# Reshaping a nanobody against a DUF2694 protein

Our target is a DUF2694 domain-containing protein from Mycobacteriaceae: MTSNDNLPLSEQAFLARTPDDAVLVRNAVKGHILGVQLEPKAMLDTMYELSQRIVACADVAYLQGQVALREQMEDAKLDPVCYADFPTQRDLAAARDRLRNL

Our starting nanobody, numbered sequentially along its chain, is: QVQLVESGGGMVQPGGSLRLSCAASGFNIRKYQMSWVRRAPGKGPEWVSYIEAYDPSTDYADSVKGRFTISRDNAKNTLYLQMNSLKPEDTALYYCARDALDLRPRSYDIWGQGTQVTVSS

This is the structural model for those sequences.
Amino acid sequence: MTSNDNLPLSEQAFLARTPDDAVLVRNAVKGHILGVQLEPKAMLDTMYELSQRIVACADVAYLQGQVALREQMEDAKLDPVCYADFPTQRDLAAARDRLRNL
Amino acid sequence: QVQLVESGGGMVQPGGSLRLSCAASGFNIRKYQMSWVRRAPGKGPEWVSYIEAYDPSTDYADSVKGRFTISRDNAKNTLYLQMNSLKPEDTALYYCARDALDLRPRSYDIWGQGTQVTVSS
């Protein structure tokens, strides 16, 4: 398959990873996890630290999908009330910063 | 139809600067994590930098941090790499690459042809 952006958003995947590539998470736009990959070095963490990194990755992947949905509605010129409660790029950036600091 | 084309490479002296461009067609670079990867003579590929999809968060390899800046222009569908304070060890073929969106680290499904950067006295 060639390009993710050739698919409807409902079929697209949103990926997040830790800076060291130890944890990767892939989400659907609606928020459910499609997959998790743990590299061997992720097992050097305590279970608590690892769980925090997995949750942070999933949060970033989820927010990417929500920002994509928000942008789709903005591009379609819908009434702003339709997307006012959706996460913004600023929310996504904050989540990425938290992930980077774990 | 999906294509990345790098340009802007060349020969410079140590301490010099270059700006690489990567023109994308057939897809929207905003929607992907995009990377620069380089291949020095006799070495395997080395990741240099990426820029995130949607939000323009970036990261860099330690060897180039503070000297290189990745950016993109969504209106021109073009990725850039500003390289300052160049060193001989930066000599390499530089590629732009699109993240494959799979569960493998540093996995890319589309590459450009590369643009040569040579840093020599």
């Amino acid at each position: 398959m060639t390009s993710n952006d050739n698919l409807p958003l409902s079929e697209q995947a949103f990926l997040a990873r830790t800076p060291d590539d130890a944890v990767l998470v892939r989400n659907a736009v609606k928020g459910h996890i499609l997959g998790v990959q743990l590299e061997p070095k992720a097992m050097l963490d305590t279970m608590y630290e690892l769980s925090q990194r997995i949750v942070a990755c999933a949060d970033v992947a989820y927010l990417q999908g929500q920002v994509a949905l928000r942008e789709q509605m903005e591009d379609a010129k819908l009434d702003p009330v339709c997307y006012a409660d959706f996460p913004t790029q600023r929310d996504l950036a904050a989540a990425r910063d938290r992930l980077r600091n774990l | 139809q999906v294509q990345l084309v790098e340009s802007g490479g060349g020969m410079v002296q140590p301490g010099g600067s270059l700006r690489l461009s990567c023109a994308a067609s057939g897809f929207n670079i905003r929607k992907y994590q995009m990377s620069w990867v380089r291949r020095a003579p006799g070495k395997g590929p080395e990741w240099v930098s990426y820029i995130e999809a949607y939000d323009p968060s970036t990261d860099y390899a330690d060897s180039v941090k503070g000297r290189f800046t990745i950016s993109r222009d969504n209106a021109k569908n073009t990725l850039y790499l500003q390289m300052n304070s160049l060193k001989p060890e930066d000599t390499a073929l530089y590629y732009c690459a699109r993240d494959a969106l799979d569960l493998r680290p540093r996995s890319y499904d589309i590459w450009g042809q590369g643009t040569q950067v040579t840093v020599s006295s």

Every structure and binding effect here is a computed prediction that only experiments could confirm.

## 1. A53Q + L103Y

We begin with binder Ala53, whose backbone hydrogen-bonds to target Arg96, and binder Leu103, which rests on the target's strands at Leu24, Val25, Arg26, Gly35 and Gln37. The mutant ranks worse than the start, which we keep. It cannot be placed reliably on the target, so we have no new contacts to inspect. Either larger side chain might crowd its site.

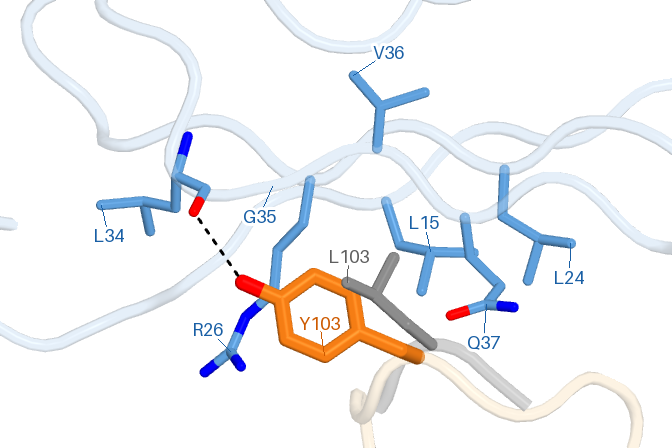
L103Y near target Leu24, Arg26 and Gln37, with the old side chain gray, the new one orange and target residues blue. The close-ups each come from a single predicted structure, whose polar contacts are dashed; some don't hold up in repeat predictions, and the text doesn't count them.

## 2. A53G + Y54F

Now we change binder Ala53, beside target Arg96, together with binder Tyr54, which lies against the target's helical Gln64, Val67, Ala68 and Glu71. This pair ranks worse, and its placement is uncertain. Glycine may make the CDR2 loop too flexible, though we cannot separate the mutations.

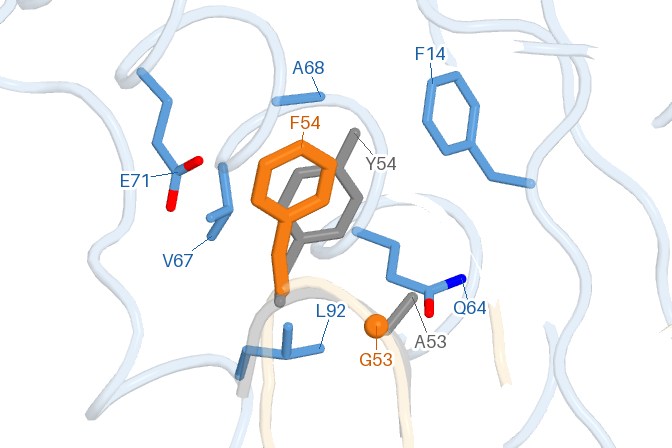
A53G + Y54F overlaid on the earlier pose, near target Gln64, Val67, Ala68 and Glu71.

## 3. D55I + P105Y

Binder Asp55 forms a salt bridge and a backbone hydrogen bond with target Arg96, while binder Pro105 touches target Asp21, Leu24 and Glu39. Replacing them ranks worse, with no dependable complex. Isoleucine cannot pair with arginine's charge, which is one plausible cost.

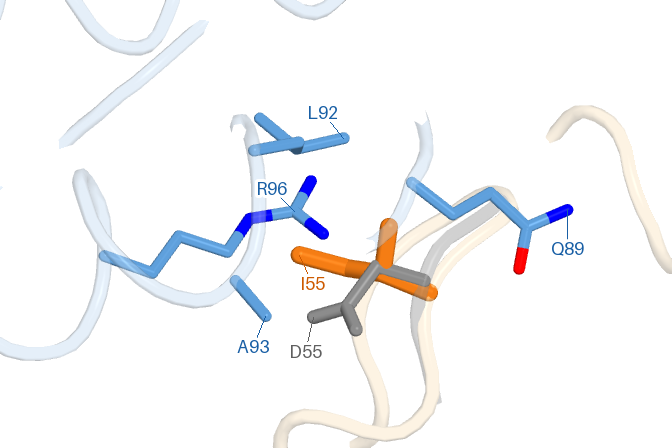
D55I overlaid on the earlier pose, beside target Leu92, Ala93 and Arg96.

## 4. D99Y + L101W

In the binder's CDR3 loop, Asp99 pairs with target Arg17, and Leu101 touches target Asn4 while its backbone bonds to target Arg26. With aromatics at both positions, the design ranks worse and its contacts are unresolved. Lost charge or added bulk could be responsible.

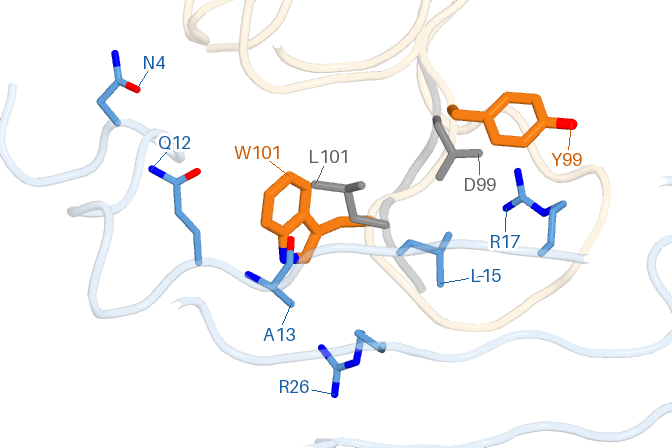
D99Y + L101W with target Asn4, Arg17 and Arg26.

## 5. D99E + L103F

What if we lengthen binder Asp99, the partner of target Arg17, and put a ring where binder Leu103 meets the strands? The result ranks worse, without a trustworthy orientation. Glutamate keeps the negative charge, so suspicion leans toward phenylalanine's shape.

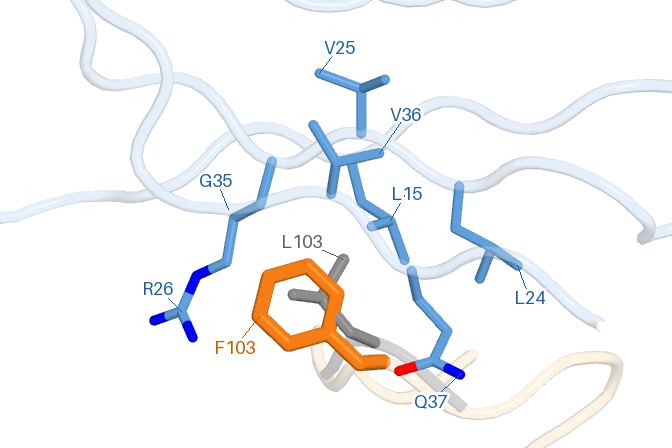
L103F among target Leu24, Val25, Arg26 and Gln37.

## 6. Y32L + R98H

Binder Tyr32 and Arg98 both hydrogen-bond to target Ser3, and the tyrosine also bonds to the backbone of target Asn4 and Asp5. This mutant ranks worse, and how it docks is unclear. Histidine is shorter than arginine and mostly neutral, perhaps a poor match so near the target's acidic Asp5.

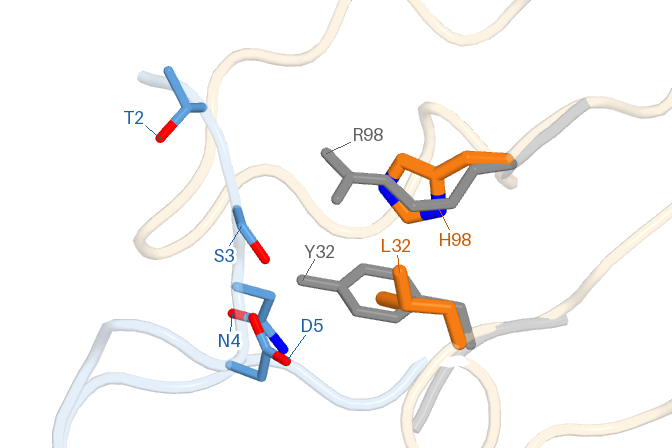
Y32L + R98H overlaid on the earlier pose, by target Ser3, Asn4 and Asp5.

## 7. Y32P + D55M

Here we replace binder Tyr32, at the target's N-terminal loop, and binder Asp55, which meets target Leu92, Ala93 and Arg96. The combination ranks worse, so the start remains the best design so far. Lacking a reliable structure, we can only suspect that proline distorts CDR1 or that the salt bridge is missed.

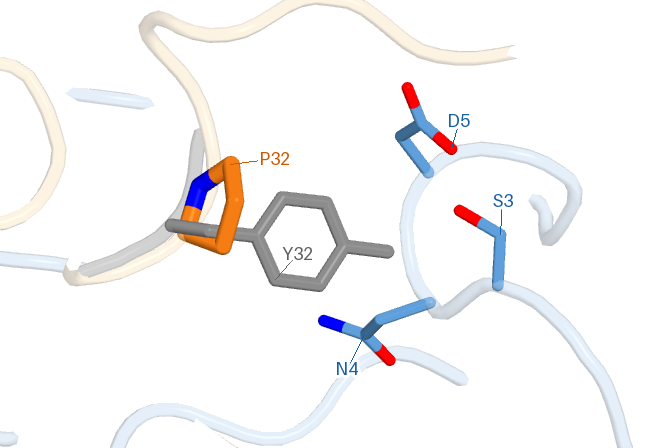
Y32P overlaid on the earlier pose, by target Ser3, Asn4 and Asp5.

## 8. A53P + D102Q

We return to binder Ala53, with its backbone bond to target Arg96, and add binder Asp102, which only grazes target Leu15 and Leu24. The mutant ranks better, and we carry both mutations forward.

Pro53 keeps the backbone bond and Gln102 stays peripheral, while binder Tyr32 loses its bond to target Ser3 and its packing against Asp5. These contacts don't explain the gain. Proline may steady CDR2, or removing a charge near the target's leucines may help.

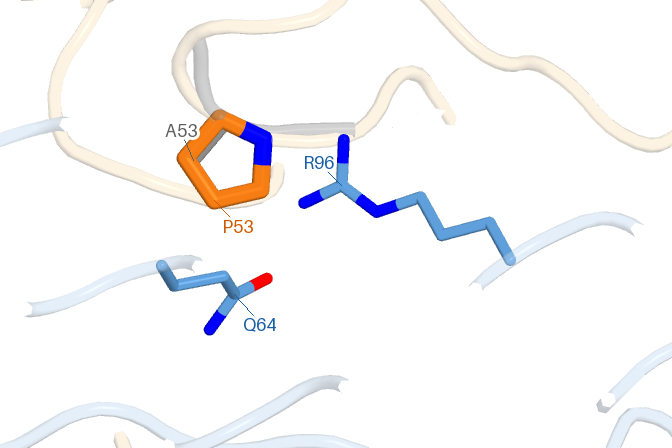
A53P with target Gln64 and Arg96.

## 9. Q33R + Y54G

Binder Gln33 now just brushes target Arg17, and binder Tyr54 covers target Val67, Ala68 and Glu71. Against the best design so far, this mutant ranks far worse, and no credible arrangement emerges. Glycine removes the whole ring, while arginine brings positive charge toward another arginine; either could hurt.

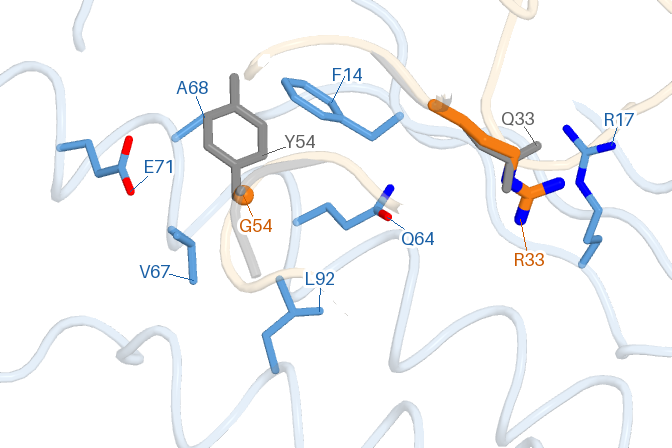
Q33R + Y54G overlaid on the earlier pose, near target Arg17, Val67, Ala68 and Glu71.

## 10. P53G + L103F

Next come binder Pro53, bonded through its backbone to target Arg96, and binder Leu103 on the strands. Changing them ranks far worse and leaves the docking in doubt. Each new residue has already appeared in a losing pair, consistent with a loosened loop or an awkward ring, but neither is tested alone.

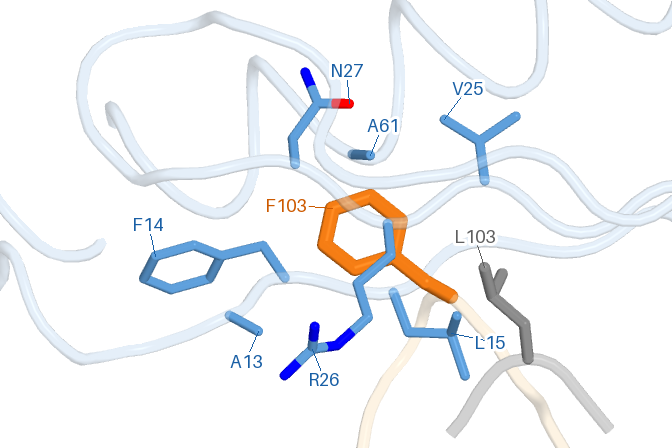
L103F overlaid on the earlier pose, with target Leu15, Val25 and Arg26.

## 11. L101Y + P105W

The backbone of binder Leu101 bonds to target Arg26, and binder Pro105 sits against target Asp21, Leu24 and Glu39. This aromatic pair ranks far worse. Its contacts cannot be read reliably, but large rings, or the loss of proline's constraint, may disrupt the shape of CDR3.

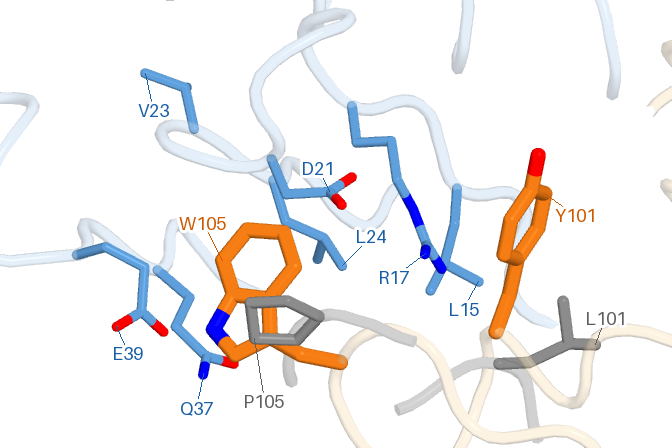
L101Y + P105W near target Arg17, Asp21, Leu24 and Glu39.

## 12. Y54F + D99E

Binder Tyr54, against target Val67, Ala68 and Glu71, loses its hydroxyl, and binder Asp99, paired with target Arg17, grows by a carbon. Together they rank better, giving a new best design so far.

Phe54 keeps those neighbors and also reaches target Phe14, Gln64 and Leu92, while Glu99 preserves the salt bridge. Binder Lys31 gains a hydrogen bond to target Gln12, and binder Tyr32 now bonds to and leans on target Asp5. A plain ring may suit the largely nonpolar patch, though glutamate's reach could matter too. Notice that both mutations lost earlier, with other partners and before Pro53 and Gln102 were present.

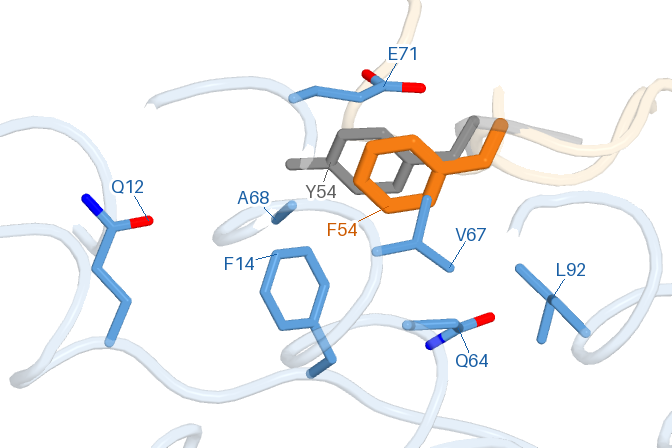
Y54F among target Phe14, Val67, Ala68 and Leu92.

## 13. K31W + L103W

Binder Lys31 bonds to target Gln12 and touches Phe14, while binder Leu103 spans the target's strands. Tryptophan at both ranks worse.

Trp31 meets target Leu9, Phe14 and Ala68 but gives up the hydrogen bond, and Trp103 loses target Val25. Elsewhere, packing against target Arg96 shifts from binder Glu52 to Asp55, and binder Tyr32 and Phe54 lose packing with target Asp5 and Glu71, respectively. The bulky rings may nudge the interface out of register.

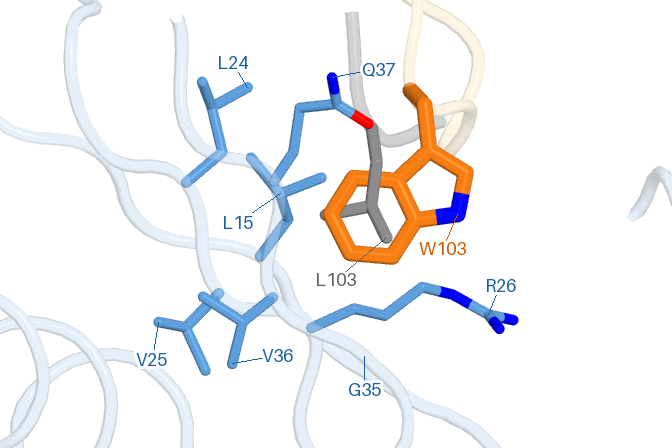
L103W over target Leu24, Val25, Arg26 and Val36.

## 14. R30N + R106Y

Binder Arg30 pairs with target Glu71 and hydrogen-bonds to Gln89. Binder Arg106 pairs with target Asp21, but also sits near the target's positive Arg17. Without these arginines, the design ranks far worse and has no well-defined placement. Losing salt bridges probably outweighs any relief from repulsion.

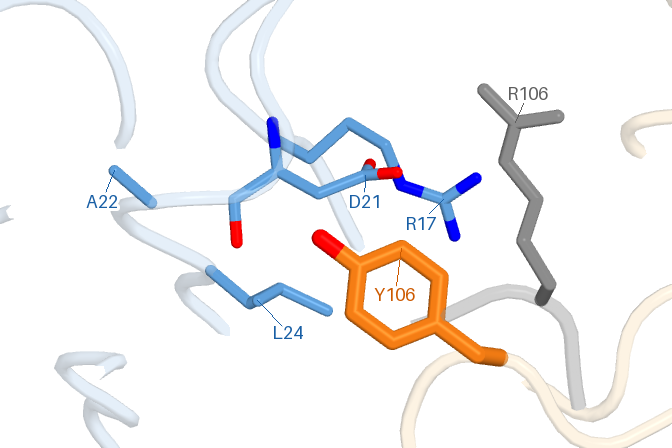
R106Y overlaid on the earlier pose, near target Arg17 and Asp21.

## 15. F27W + P53V

Binder Phe27 makes only glancing contact with target Asp5, and binder Pro53 holds its backbone bond to target Arg96. We get a mutant that ranks far worse, with uncertain geometry. Valine may fail to hold the loop as proline does, or tryptophan may disturb the nanobody's own packing.

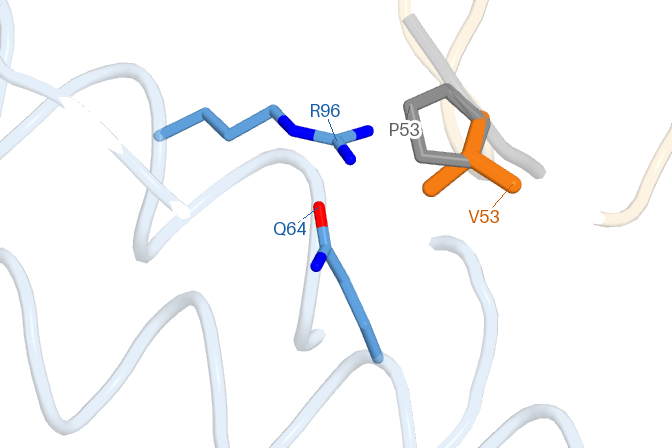
P53V overlaid on the earlier pose, with target Gln64 and Arg96.

## 16. Y32Q + S107N

Binder Tyr32 bonds to and rests against target Asp5, whereas binder Ser107 has no consistent target contact. This mutant ranks far better, and we keep both mutations.

Gln32 merely skims target Asn4, and Asn107 still finds no steady partner. Binder Leu101 gains contact with target Ser3, while binder Lys31 loses its bond to target Gln12. Those changes do not account for so large a gain; a subtler adjustment of the loops is possible.

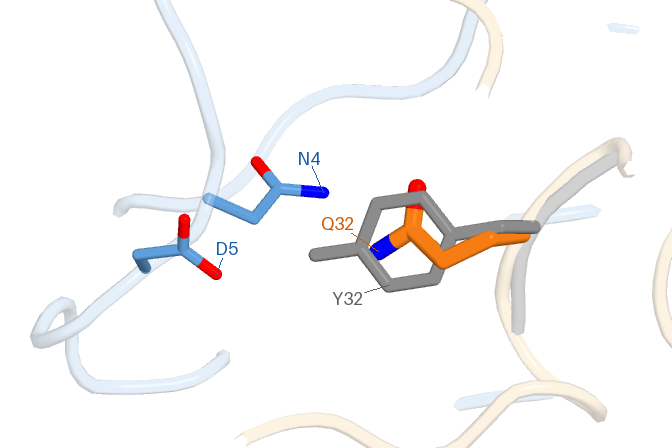
Y32Q beside target Asn4 and Asp5.

## What this target wants from a binder

The overall best design carries Y32Q + A53P + Y54F + D99E + D102Q + S107N. It ranks far better than the start, and its interface is confidently predicted.

Its sequence is: QVQLVESGGGMVQPGGSLRLSCAASGFNIRKQQMSWVRRAPGKGPEWVSYIEPFDPSTDYADSVKGRFTISRDNAKNTLYLQMNSLKPEDTALYYCAREALQLRPRNYDIWGQGTQVTVSS

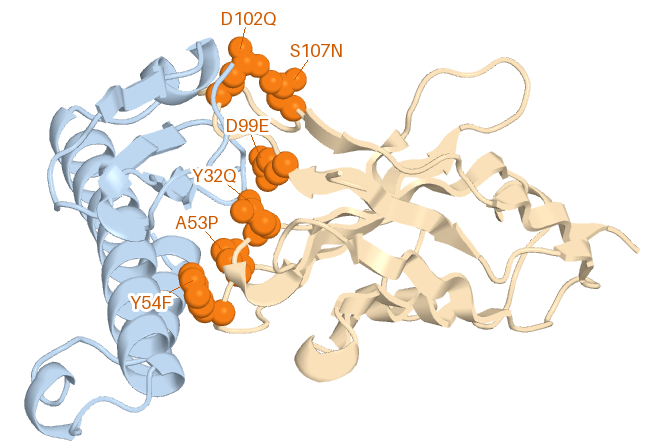
The final complex, with the target pale blue, the binder pale orange and side chains that differ from the start as orange spheres.

The predictions favor complementary charges. Binder Glu52 and Asp55 meet target Arg96, and binder Glu99 meets target Arg17. Binder Arg30, Arg98 and Arg106 pair with target Glu71, Asp5 and Asp21, respectively.

They also favor nonpolar side chains of fitting size: binder Phe54 among target Phe14, Val67, Ala68 and Leu92, binder Leu103 across the strands, and binder Leu101 and Pro105 alongside. Proline at binder position 53 keeps the backbone bond to target Arg96, and neutral amides are accommodated at binder positions 32, 102 and 107.

The predictions argue against removing those paired charges, placing glycine at binder position 53 or 54, or putting aromatics at 101, 103 or 105. Because every mutant changes two residues, these preferences remain inferences, and a mutation that loses in one setting can still belong in a better design.